User: How does this 87-residue minibinder sit on its target, shikimate kinase?

Target: MTHGLSIENDQKAAKVQFNAQDPHKQTIVLVGIMGAGKSSVGRRLAQELKIPFFDSDDEVEKAASMTIPEIFSKHGEEEFRRVEARVIERLLEEPRMILATGGGAFMNEATREIMQKNAITVWLNADLETLWRRVSKKGGRPLLKKENPKQVLADLLTLRKPIYALADYEVASIDGPHKTTVDAVRSALNV

Starting design: SKEKKLINKIADEAASAGMLFLGYFDSERIMADFFKLYEKRVSKSKNLSKKGKRKLRKLLLEQYQFFSSFYDGKGEKEMIELFTKPN

Predicted starting complex, target first:
């Protein structure tokens, strides 16, 4: 009599799932490109779930006692990424939080591995047209005269989407109230 | 002119760095802090006239407004006030 053991084992081995009973699977890390709403969605999600919210960029600045632009100017990108990885690793030692991360954090393999071992990663996927509508509605001048801003954004998305897709869950970040995206995350995670 | 070249150089530097930060961070506050560093550089410059500083602040504000559009833009009021205050 076969009860589907191999099917369940294959599915569980292929994907990490939210598990309210596992301390390392009660923390939600939001990843995605800039402008996807990670901080605002994260703050509201944390409020609704009644758990703490942290922003990894803020925590890096606290640890370094300087702003991120100052870290880059004085110490460079490699040092920033090292500090960022340590800060995220330390935060994820605590159970049950919402952690919003900068757009580049998940691109770093070491940092991505730490997040995936210690949390449920959720990609807030804001597509090119959604992001571009936000820019075009503001009506600013093209400030980067040698570059097509929409194409720069498209290239960035193309480069990063394969890596963001490694997150445990993908949720569309759409125009409208942040509650819509928060509800989608809660639905995807069944929380 | 020498002043025009300096204005363009600083604006180009800010635009290039802004694109870098746009690719690494999604916090409007961090982008604002970045442009505040450039406003301080403009304010302390001994190589720019008052008119040149005003022109460069306007360019930097326009760049900030472009980059802030990838966020919700809710921190923009402070930056407008900073970059448009009379000398």

Reply: Binder helix 1 lays F21 against target P69 and F72, while its Y24 forms backbone hydrogen bonds with target G103 and G104. In the following loop, binder F25 nestles among target I68, F72 and F80. Helix 2 covers target P69 and pairs its R29 with target D58 and E61. Helix 3 rests F66 and F70 against target V135. All structures and outcomes here are computed predictions, with no laboratory measurement behind them.

User: What does the first round's change to the binder, F25V, do?

Reply: It is predicted to be harmless but brings no gain, so the start remains the working design. Valine keeps target I68 but cannot reach F72 or F80. Binder Y24 picks up target F80, which may compensate.

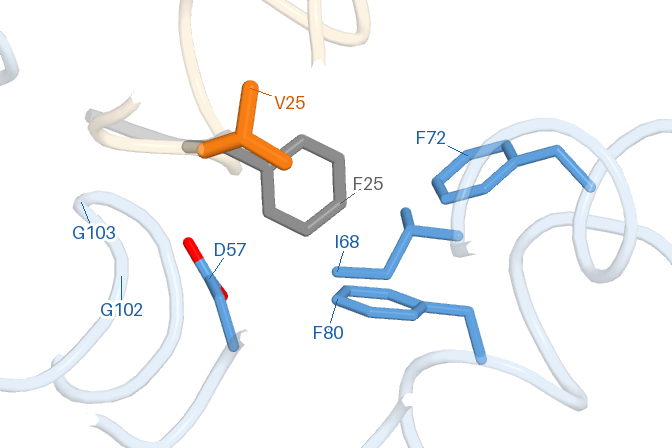
F25V near target I68, F72 and F80, with the old side chain gray, the new one orange and target residues blue. Dashes in these pictures mark polar contacts in a single prediction; the discussion ignores those that don't recur across predictions.

User: What about G23A with I30V?

Reply: The modelled interface deteriorates, and both are dropped. Binder G23 hydrogen-bonds through its backbone to target R160, and I30 in helix 2 touches target D57, I68 and P69. The variant has no reliable placement, so its contacts cannot tell us why.

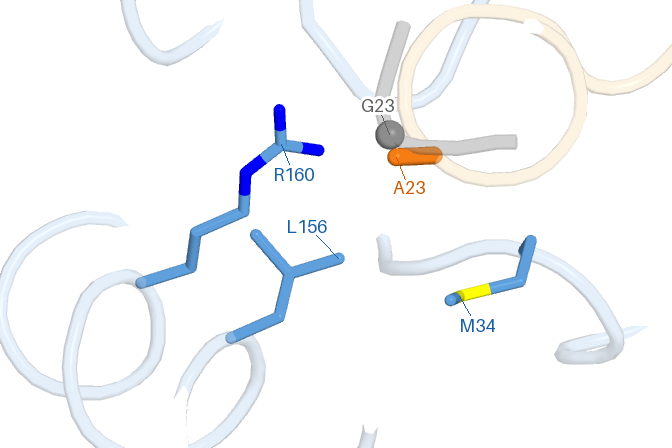
G23A beside target M34, L156 and R160.

User: How do F25Y, R29K, F34I and S69V fare together?

Reply: They are computed to be unfavorable and are set aside. They alter the loop's aromatic ring, the salt-bridging arginine, a contact with target P69 and a helix 3 contact with target V135 and K138. The new arrangement is uncertain, and no single change can be blamed.

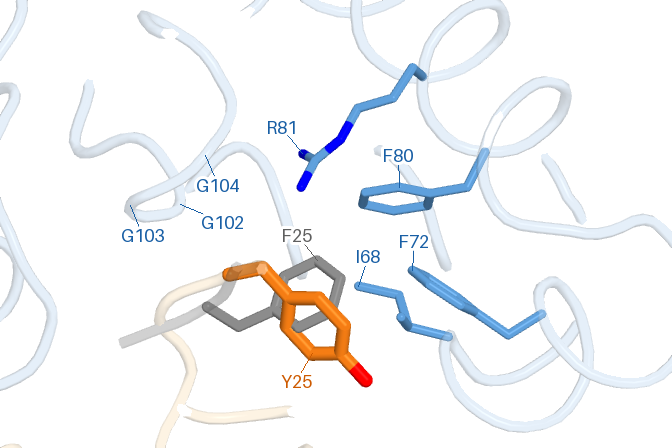
F25Y among target I68, F72, F80 and R81.

User: And A15Y, I30V, D33N and L37Q?

Reply: This variant is expected to be a weaker binder, so the start stays. Originally, binder A15 touches target L144, while binder I30, D33 and L37 surround target P69. Asparagine would remove a negative charge near target E61, but without a dependable pose any local benefit is unknown.

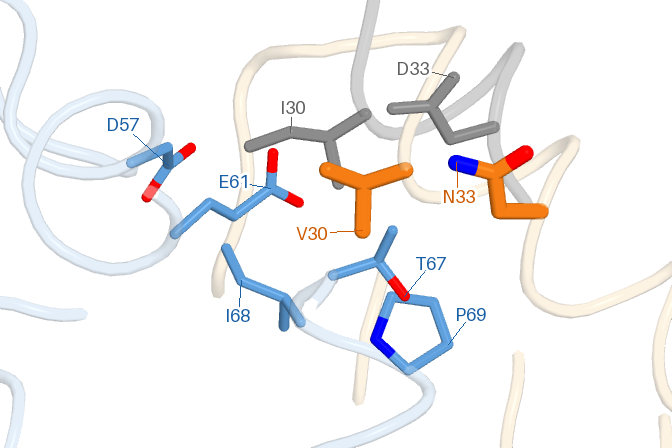
I30V and D33N near target D57, E61, I68 and P69.

User: What does A15Y do alone?

Reply: The modelled interface improves, and this becomes the working design. The helix 1 alanine touches target L144, whereas tyrosine reaches E147, plausibly covering more of that target loop. Binder D26 and Y71 gain hydrogen bonds to target G103 and K138, respectively, though some packing is lost elsewhere. The previous round's setback therefore probably involves its other changes.

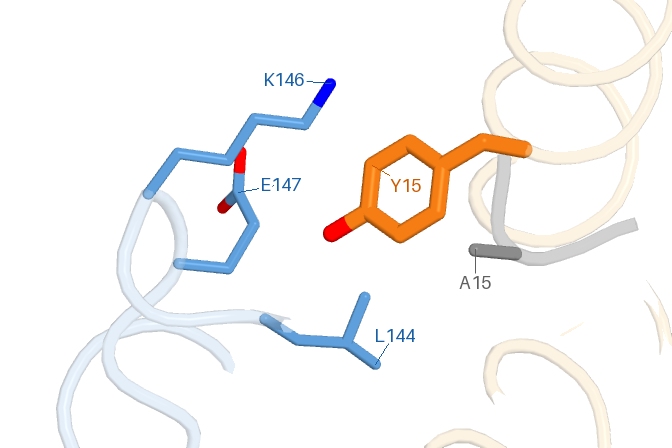
A15Y beside target L144, K146 and E147.

User: What happens with F21I and Q63Y?

Reply: The pair is predicted to diminish binding and is not kept. Binder I21 retains target F72 but loses P69, suggesting that the ring spans this hydrophobic patch better. In helix 3, Y63 gains a contact with target L144, while binder D26 loses its bond to target G103. Either change could be responsible.

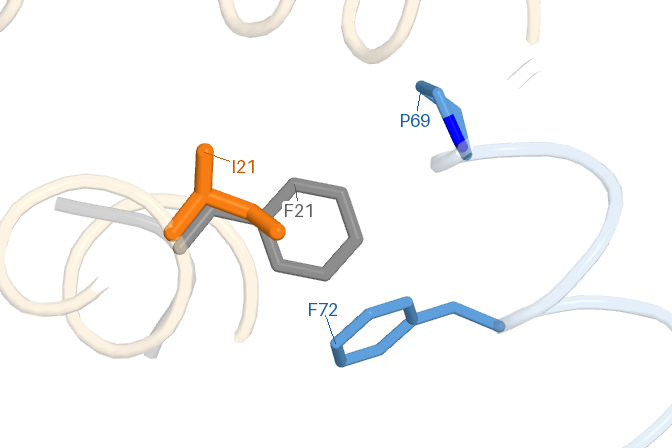
F21I next to target P69 and F72.

User: What about M19S, Y24D, E62K and Y71Q?

Reply: Together they are predicted to be helpful, and all enter the working design. Binder D24 keeps the backbone bonds and forms salt bridges with target R81 and R160, which may outweigh trading a hydrogen bond to target E77 for charge repulsion. Binder positions 19, 62 and 71 give up packing against target V152, L143 and M34, respectively, while binder Y15 gains target L144 and binder Q65 gains target P142. This round cannot divide the credit.

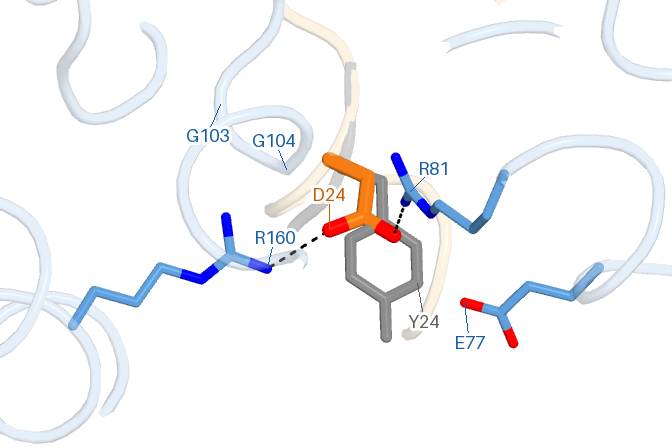
Y24D among target E77, R81, G103, G104 and R160.

User: And S19M, D24Y, I30V and K62E?

Reply: The modelled interface deteriorates sharply, so none is kept. Binder M19 regains target V152, but Y24 only grazes the site where aspartate makes salt bridges and backbone bonds. The shorter binder V30 also loses target D57 and P69. Several of these changes may contribute.

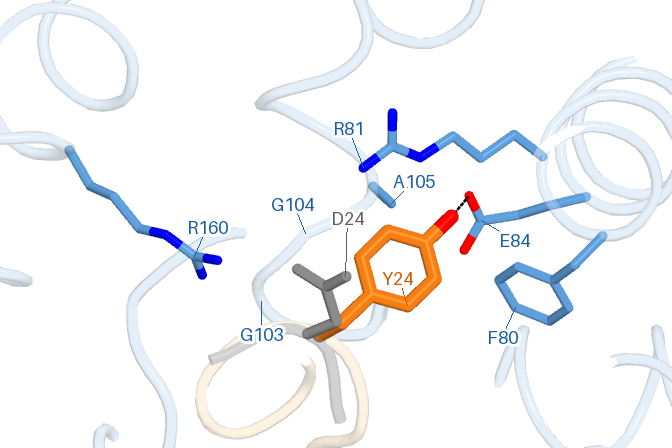
D24Y near target R81, G103, G104 and R160.

User: How do L37H and S69D fare?

Reply: They are computed to be highly unfavorable, and the working design stands. Binder L37 lies against target P69 and E70, and binder S69 against target R141. Aspartate beside arginine looks attractive on paper, but the variant cannot be placed with confidence, leaving the cause open.

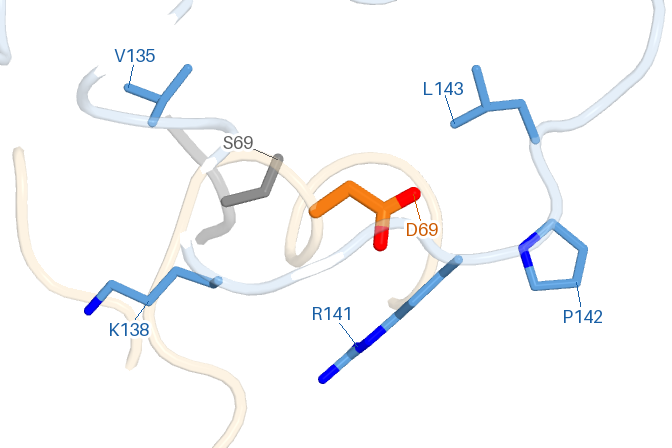
S69D near target V135, K138 and R141.

User: What does K62E do by itself?

Reply: It is predicted to be very harmful, so lysine stays. Either side chain at this helix 3 position merely brushes target L144, so the contacts do not explain the result. A longer-range effect of charge reversal is possible. This change alone could also account for the setback of the set containing D24Y.

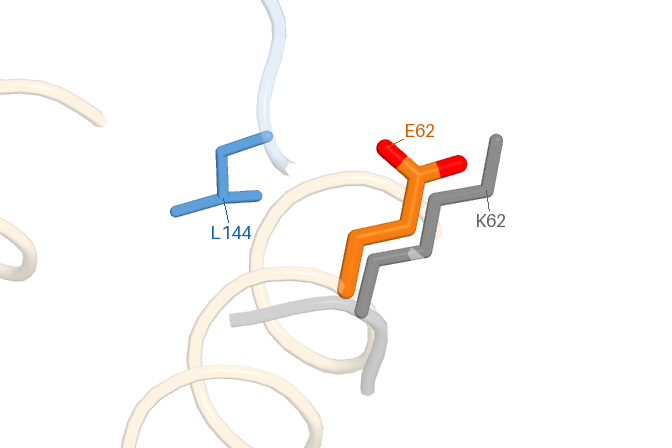
K62E beside target L144.

User: And F25L?

Reply: Expect a much weaker binder from the predictions; F25 is retained. Leucine still touches target I68, F72 and F80 but loses D57, and binder F21, D26 and L37 also shed contacts. Valine's earlier tolerance comes with Y24 next door, so the ring may matter more once that aromatic neighbor is gone.

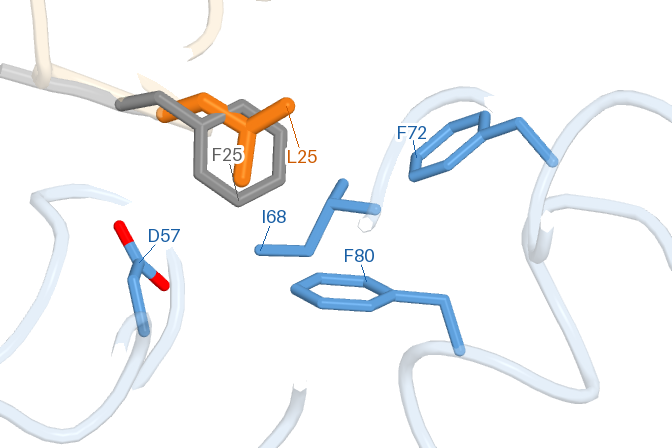
F25L among target D57, I68, F72 and F80.

User: What comes of I30L with K44N?

Reply: The pair is predicted to diminish binding greatly and is discarded. Binder position 44 has no lasting target contact either way. Binder L30 and F21 both lose target P69, and hydrogen bonds to target G103 and G104 are lost. Leucine's different branching may shift the fit, although its effect is not isolated.

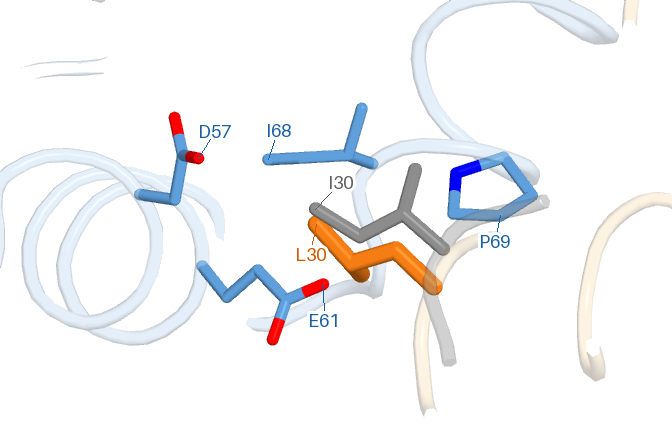
I30L near target D57, E61, I68 and P69.

User: What about A17M and S19M?

Reply: These are predicted to boost binding, and both join the working design. Neither small helix 1 residue touches the target steadily, whereas M17 reaches target F72 and M19 reaches target V152. Long, flexible, nonpolar side chains plausibly suit these hydrophobic surfaces, though their shares are unknown. Binder L20 also meets target F72, and binder S69 hydrogen-bonds to target R141.

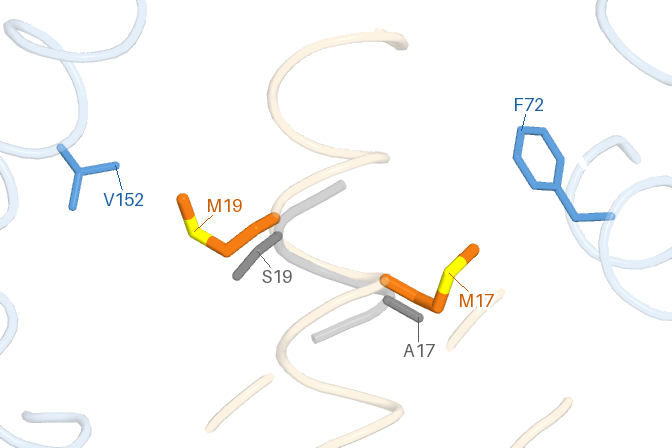
A17M and S19M with target F72 and V152.

User: How do R29K, K62R, F66Y and Q71E fare?

Reply: The combination is computed to be strongly unfavorable and is left behind. In the working design, R29 pairs with target D58 and E61, K62 skims target P142 and L144, F66 rests on target L144, E147 and P149, and Q71's backbone bonds to target K138. Most of these swaps look conservative, yet no trustworthy pose emerges to explain the loss.

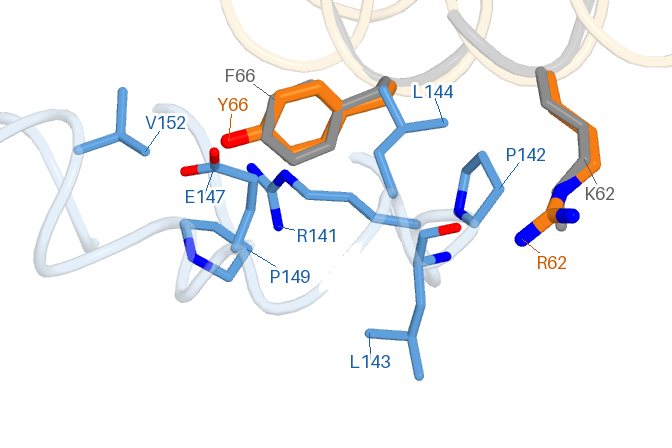
F66Y and K62R, laid onto the earlier design's pose, near target P142, L144, E147 and P149.

User: And L20F, D24L, R29Q and K62Q?

Reply: The modelled interface deteriorates markedly, and the working design is unchanged. Binder F20 adds contact with target E77, but binder M17 loses target F72. Binder L24 keeps the backbone bonds without the salt bridges, Q29 lets go of target D58 and E61, and Q62 remains peripheral. Lost charge pairing is a plausible cause, but no change is tested alone.

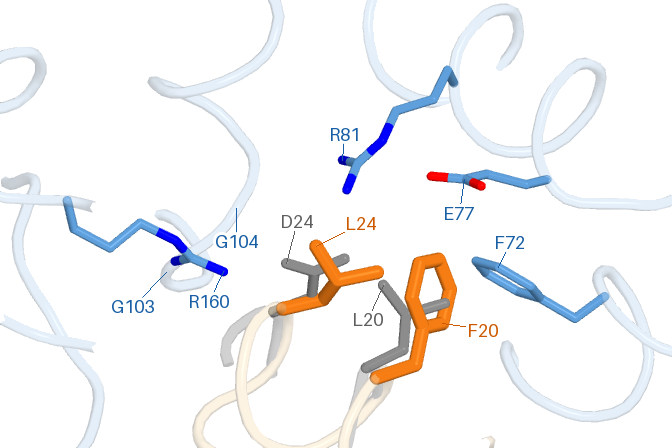
D24L and L20F near target F72, E77, R81 and R160.

User: Which design comes out best overall?

Reply: The one carrying A15Y, A17M, Y24D, E62K and Y71Q, with M19 restored. Its interface is modelled with confidence, and it is expected to be a far stronger binder than the start.

Final design: SKEKKLINKIADEAYSMGMLFLGDFDSERIMADFFKLYEKRVSKSKNLSKKGKRKLRKLLLKQYQFFSSFQDGKGEKEMIELFTKPN

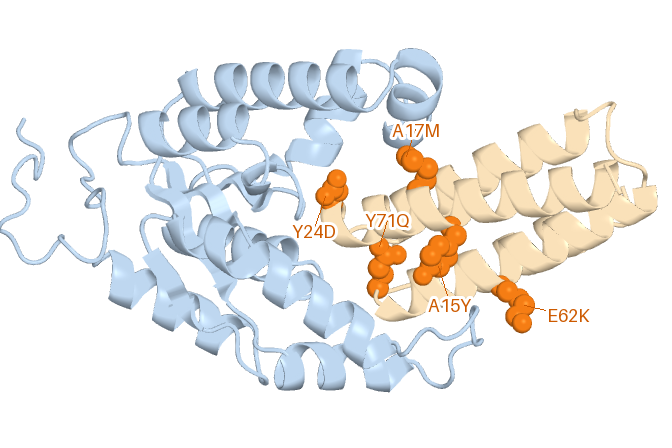
The whole final complex, with the target pale blue, the binder pale orange and side chains that differ from the start as orange spheres.

User: What does this target want from a binder?

Reply: The predictions favor hydrophobic coverage on both sides of a polar center. On one side, binder M17, L20, F21, F25, I30, F34 and L37 cover the patch formed by target I68, P69, F72 and F80. On the other, binder M19 and the aromatic Y15, F66 and F70 cover the surface around target L144, E147, P149 and V152.

Between them, the favored design offers acidic D24 to target R81 and R160, basic R29 to target D58 and E61, and backbone hydrogen bonds to target G103 and G104.

Single changes give the clearest support to binder Y15, F25 and K62; the other preferences rest on grouped changes or contacts alone. The predictions argue against glutamate at binder position 62 and leucine at 25 beside D24. More tentatively, they disfavor replacing binder I30, uncovering target P69 or neutralizing the central salt bridges.